User: What is the target, and where does the antibody meet it?

Model: It is a Rieske domain-containing protein from Propionibacteriales, possibly a single domain of it. The site combines loops, strands and short helices, with many acidic side chains beside a histidine-bearing loop. All structures and binding effects here are computed, and none of these binders has been made or tested.

User: The target sequence is: MTAVEVATLDELVEGEALGIEIPGSEIEVALVRIGEEVFAITDECSHGKVRLSEGDVEVEQCRIECHLHGSRFDLRTGQALNLPATEPVPVYPTVIDGERILVDIDNPINNQEN

The starting antibody Fv is: VH: EVQLVESGGGLIQPGGSLRLSCAASGLIISRYAISWVRQAPGKGLEWVSVIFSRGETDYADSVKGRFTISRDNSKNTLYLQMNSLRAEDTAVYYCARRGSLHASWGQGTLVTVSS VL: DIQMTQSPSSLSASVGDRVTITCQASQDIYSSLNWYQQKPGKAPKLLIYDADNLKTGVPSRFSGSGSGTDFTFTISSLQPEDIATYYCQQGFDLPITFGQGTRLEIK

How are residues labelled?

Model: Binder residues carry HC for heavy chain or LC for light chain, and unlabelled residues are the target's. Numbering is sequential along each chain.

User: What does LC Gly91→Lys do? This CDR-L3 glycine only grazes His67, Leu68 and His69.

Model: Predicted binding is improved, making this the best design so far. The lysine forms a salt bridge with Glu65, and HC Ser53 gains a hydrogen bond to Arg51. A long, positive side chain probably reaches an acid that glycine cannot.

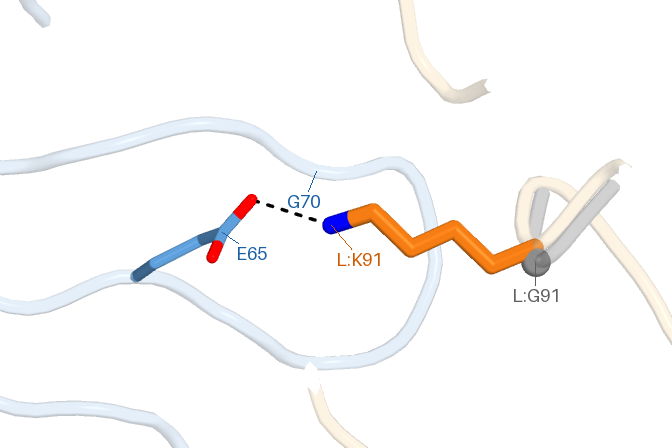
LC Gly91→Lys beside target Glu65 and Gly70, with the old side chain gray, the new one orange and target residues blue. These views use one predicted model apiece and draw its polar contacts as dashes; only those that persist from model to model count as bonds in the text.

User: And LC Tyr30→Gly, in CDR-L1? The ring rests against Leu83 and Pro84.

Model: It ranks far worse than the best design so far and is dropped. The complex cannot be modelled reliably, but the likely cost is losing the ring that covers this nonpolar patch.

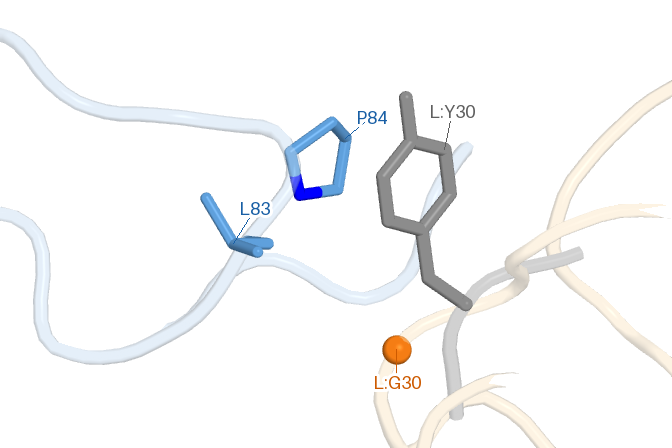
LC Tyr30→Gly with target Leu83 and Pro84.

User: HC Ser53, in CDR-H2, hydrogen-bonds to Arg51 and Glu54 and sits snugly against the latter. What about HC Ser53→Met?

Model: That is a poorer predicted binder, so serine stays. Methionine keeps the backbone bond and packing with Glu54 but loses the side-chain bonds. HC Arg54 gains a salt bridge to Asp43, while HC Tyr32 leaves Glu54. The small hydroxyl seems to suit this polar spot.

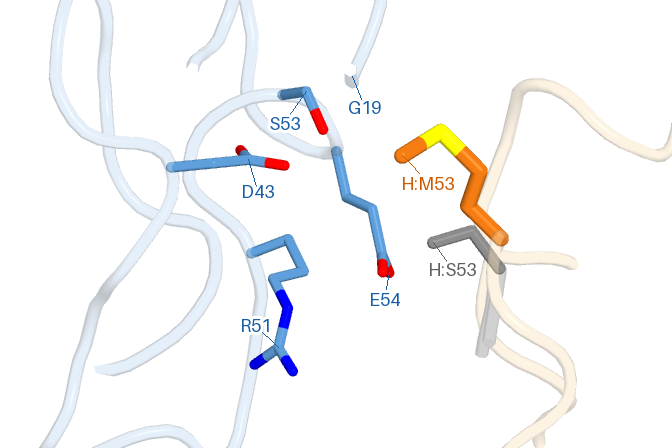
HC Ser53→Met with target Asp43, Arg51 and Glu54.

User: Suppose HC Ser100→Phe comes with LC Tyr30→Phe. The serine bonds to Glu65 and, through its backbone, Asp56; the tyrosine covers Leu83 and Pro84.

Model: Predicted binding is essentially unchanged, and neither is kept. HC Phe100 retains the backbone bond and lies against Asp56, Glu58 and Glu65, while LC Phe30 covers the same patch as before. The tyrosine hydroxyl may be dispensable, though the two effects could offset each other.

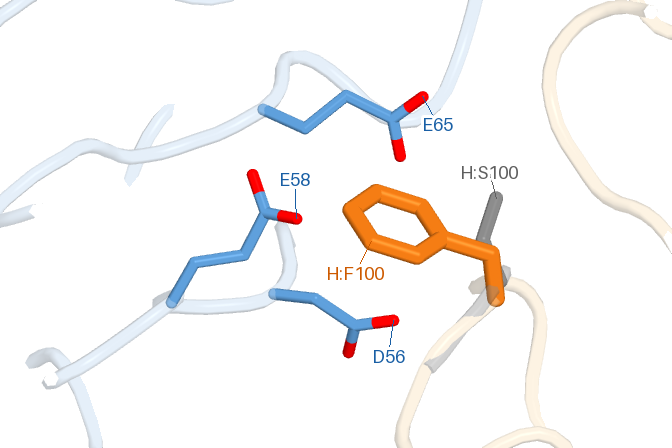
HC Ser100→Phe with target Asp56, Glu58 and Glu65.

User: How does LC Phe92→Thr fare? The phenylalanine leans on His69, and their backbones share a hydrogen bond.

Model: It is predicted to bind worse and is set aside. The backbone bond shifts to Leu68, and the packing against His69 disappears. Threonine is probably too small to stand in for the ring.

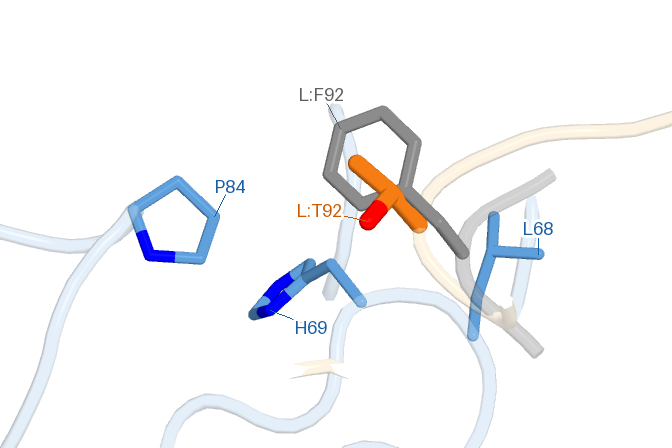
LC Phe92→Thr with target Leu68, His69 and Pro84.

User: HC Arg97, in CDR-H3, forms a salt bridge with Asp56. What happens with HC Arg97→Gly?

Model: The variant is far inferior by the score, so arginine remains. No trustworthy binding arrangement emerges. Glycine removes the charge pair and may also loosen the loop.

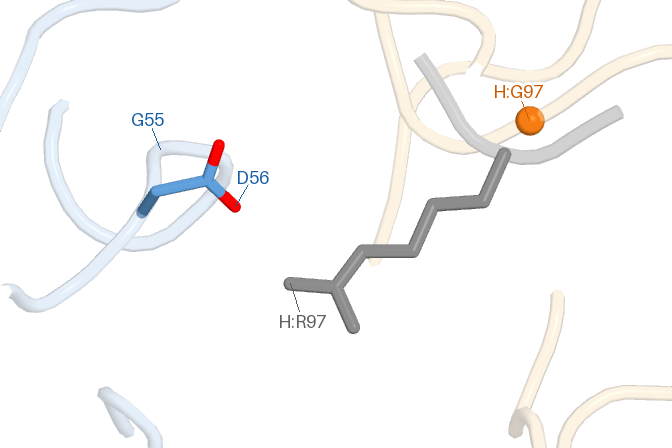
HC Arg97→Gly with target Gly55 and Asp56.

User: And HC Leu101→Ile? The leucine lies against Asp56 and bonds to it through the backbone.

Model: It ranks about the same, and leucine is retained. Isoleucine preserves both interactions and also touches Glu58. A similar nonpolar side chain apparently serves equally well.

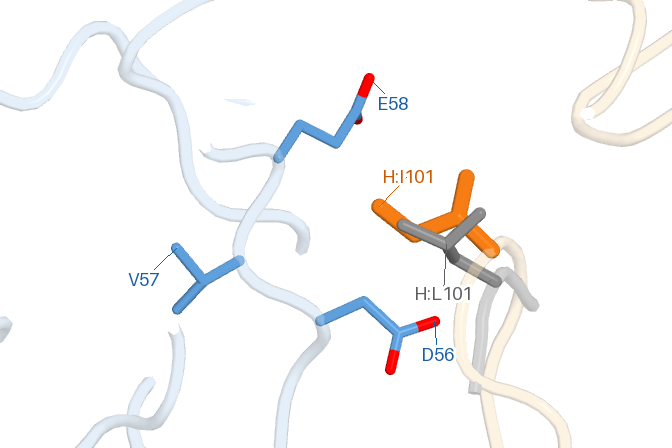
HC Leu101→Ile with target Asp56, Val57 and Glu58.

User: What about HC Ser53→Gln with LC Asp50→Lys? The serine bonds to Arg51 and Glu54. The aspartate, in CDR-L2, pairs with Arg72 but sits near the like charges of Glu58 and Glu65.

Model: Predicted binding is greatly reduced, and both are discarded. With no dependable model of the complex, the cause is uncertain. Lysine could repel Arg72, and glutamine could crowd the serine's spot.

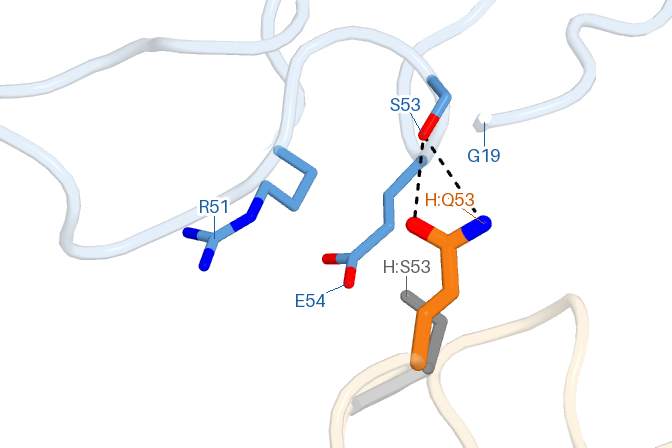
HC Ser53→Gln with target Arg51, Ser53 and Glu54.

User: Consider LC Phe92→Ser with LC Asp93→Tyr. The phenylalanine has its packing and backbone bond with His69; the aspartate just brushes Lys49 and Leu68.

Model: This is a much poorer predicted binder and is not kept. The serine scarcely reaches His69, and the tyrosine finds no stable partner. HC Arg97 gains a salt bridge to Glu16, but heavy-chain contacts with Leu18, Arg51 and Glu54 are lost. Removing the ring plausibly contributes, although the tyrosine may too.

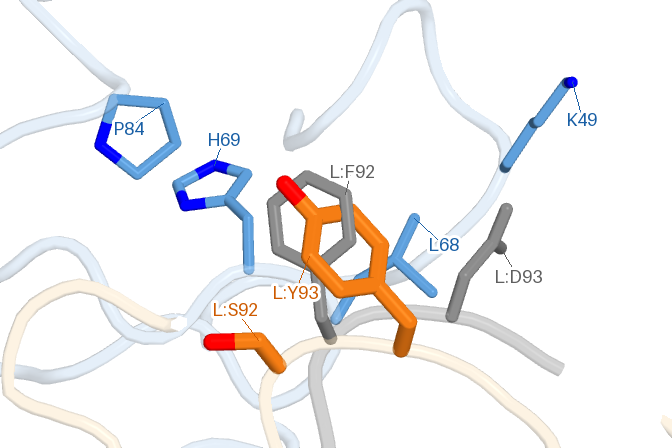
LC Phe92→Ser and LC Asp93→Tyr with target Lys49, Leu68, His69 and Pro84.

User: What does LC Phe92→Leu alone do at that His69 contact?

Model: It ranks worse, so phenylalanine stays. Leucine still touches His69 but loses the backbone bond, and a backbone bond to Glu54 passes from HC Ser53 to HC Ala33. Nonpolar bulk seems insufficient; the flat ring may position the backbone better.

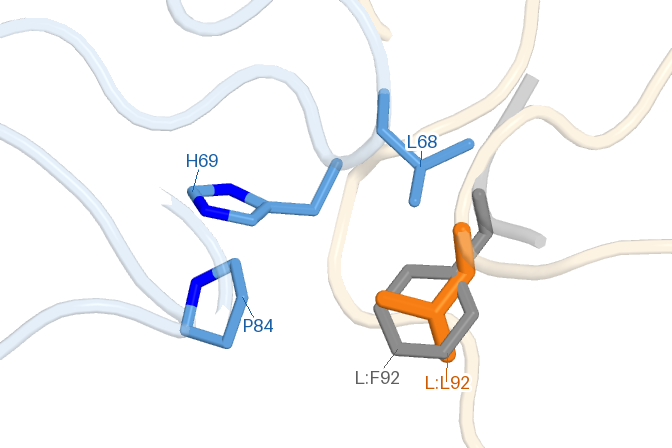
LC Phe92→Leu with target Leu68, His69 and Pro84.

User: HC Arg31, in CDR-H1, bonds to the Glu11 backbone and lies along Leu18. How about HC Arg31→Tyr?

Model: Predicted binding is reduced, and the replacement is dropped. Tyrosine makes the same contacts, so they do not explain the result. Positive charge may help near Glu11 and Glu16.

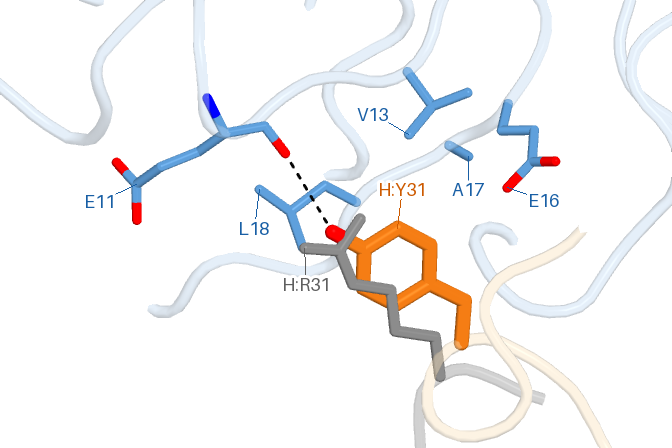
HC Arg31→Tyr with target Glu11, Glu16 and Leu18.

User: And HC Arg98→Leu? The arginine lies against His67 and bonds to its backbone.

Model: It is predicted to bind better and becomes the best design so far, with LC Lys91 carried along. Leucine hardly meets His67. HC Arg97 gains a bond to the Glu54 backbone, HC Ser100 trades its earlier bonds for a side-chain bond to Asp56, and HC Arg31 leaves Leu18. These contacts offer no clear explanation, though CDR-H3 may settle more easily without a confined charge.

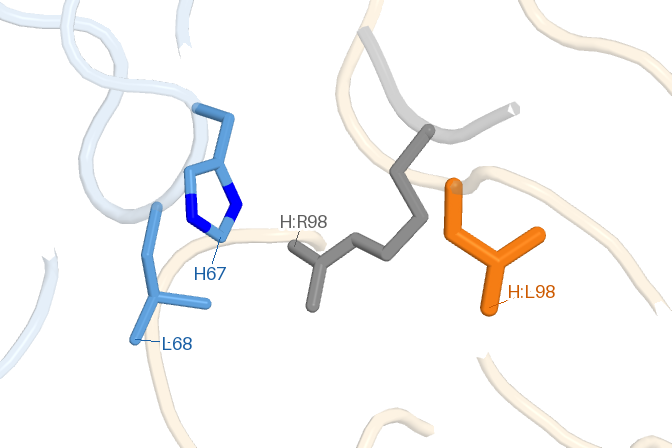
HC Arg98→Leu with target His67 and Leu68.

User: What about HC Leu101→Arg with LC Lys91→Gly? The leucine contacts Asp56, while the lysine pairs with Glu65 and shares a backbone bond with His69.

Model: The pair ranks far worse and is discarded. The binding arrangement is too uncertain to read. Undoing the earlier lysine gain probably hurts, but the arginine's share is unknown.

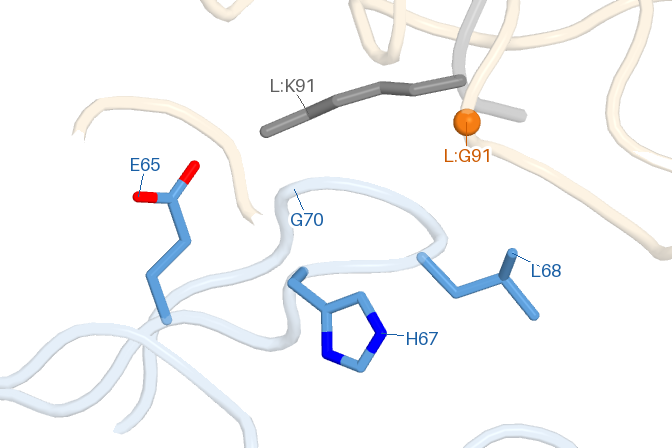
LC Lys91→Gly with target Glu65, His67, Leu68 and Gly70.

User: HC Arg54 forms salt bridges with Glu21, Glu28 and Asp43, while pressing against the like-charged Arg51. What does HC Arg54→Gln give?

Model: It is inferior by the score, so arginine stays. Glutamine only skims Gly48, Arg51 and Glu54. Attraction to the acids apparently outweighs any repulsion from Arg51.

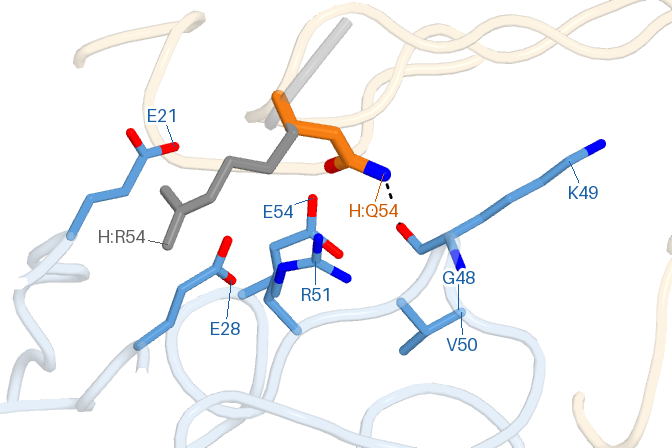
HC Arg54→Gln with target Glu21, Glu28, Gly48, Arg51 and Glu54.

User: And HC Ser100→Asn, where the serine now bonds to Asp56?

Model: Predicted binding is about unchanged, and serine is retained. Asparagine bonds to Glu65 and, through its backbone, Asp56. HC His102 gains a bond to Asp56, while HC Arg97 loses its bond to Glu54. The exchanges seem to balance at a tolerant position.

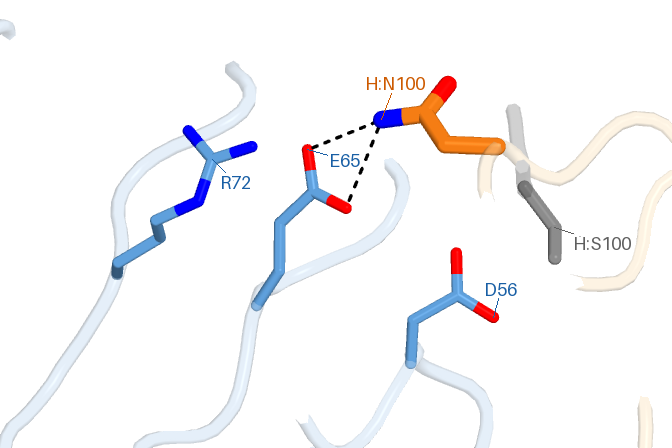
HC Ser100→Asn with target Asp56, Glu65 and Arg72.

User: Suppose HC Ala33→Arg joins HC Ser53→Asn. The alanine is marginally in reach of Glu54 and His67; the serine nestles against Glu54 and bonds to it.

Model: The variant is predicted to bind worse, and neither is kept. The arginine lies against His67. The asparagine keeps the backbone bond and packing with Glu54, but its side chain bonds to target Ser53 instead. Contacts appear with Glu11, Leu18 and Lys49, while HC Arg97 loses its Glu54 bond. Losing the serine's hold on Glu54 may matter, but neither replacement is isolated.

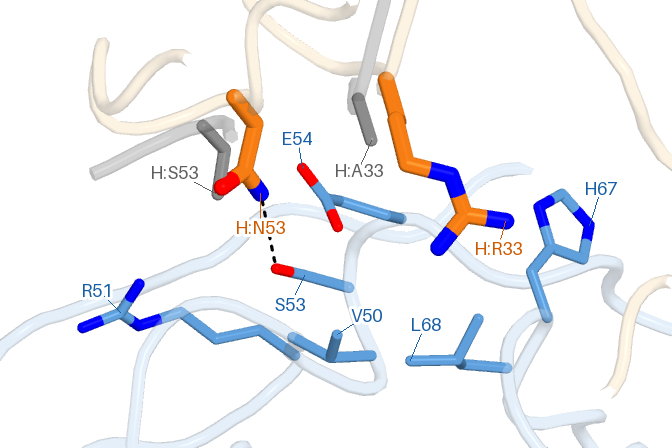
HC Ser53→Asn and HC Ala33→Arg with target Arg51, Ser53, Glu54 and His67.

User: What about HC Tyr32→Phe with HC His102→Asn? The tyrosine rests on Glu54, and the histidine makes only glancing contact with Asp56.

Model: This is a better predicted binder and becomes the best design so far. The phenylalanine contacts both Glu16 and Glu54, and the asparagine fits against Asp56 with a backbone hydrogen bond. HC Arg31 regains Glu11 and Leu18, and HC Ala33 meets His67, though the HC Arg97 bond to Glu54 and the HC Ser100 side-chain bond to Asp56 are lost. A closer fit of both loops is plausible, but neither replacement can be credited alone.

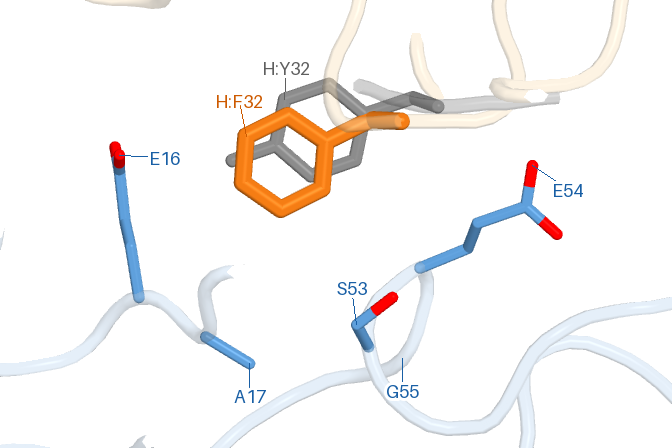
HC Tyr32→Phe with target Glu16, Glu54 and Gly55.

User: Which design is best overall?

Model: The one combining LC Gly91→Lys, HC Arg98→Leu, HC Tyr32→Phe and HC His102→Asn. It ranks far better than the start, and its interface is predicted with confidence.

Its sequence is: VH: EVQLVESGGGLIQPGGSLRLSCAASGLIISRFAISWVRQAPGKGLEWVSVIFSRGETDYADSVKGRFTISRDNSKNTLYLQMNSLRAEDTAVYYCARLGSLNASWGQGTLVTVSS VL: DIQMTQSPSSLSASVGDRVTITCQASQDIYSSLNWYQQKPGKAPKLLIYDADNLKTGVPSRFSGSGSGTDFTFTISSLQPEDIATYYCQQKFDLPITFGQGTRLEIK

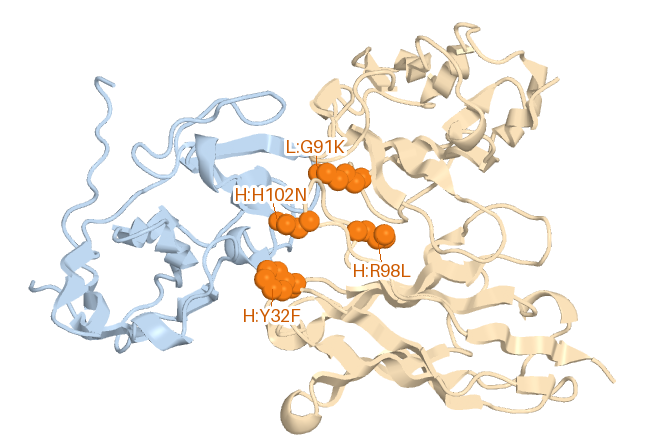
The whole final complex, with the target pale blue, the binder pale orange and side chains that differ from the start as orange spheres.

User: What does this target want from a binder?

Model: The predictions favor positive side chains facing its acids: LC Lys91 at Glu65, HC Arg97 at Asp56 and HC Arg54 at Glu28, with arginine also preferred to tyrosine at HC 31. They favor aromatic rings at LC 30, over Leu83 and Pro84, and at LC 92, against His69. Small, polar HC Ser53 suits Glu54.

HC 100 to 102 hold Asp56 largely through the backbone, which may explain the latitude at HC 100 and for isoleucine at HC 101. HC Phe32 and HC Asn102 are favored as a pair. Positive charge is not welcome everywhere, since leucine is preferred to arginine at HC 98.

The predictions argue against removing those rings or salt bridges, enlarging HC Ser53 and, less certainly, reversing the charge of LC Asp50 beside Arg72.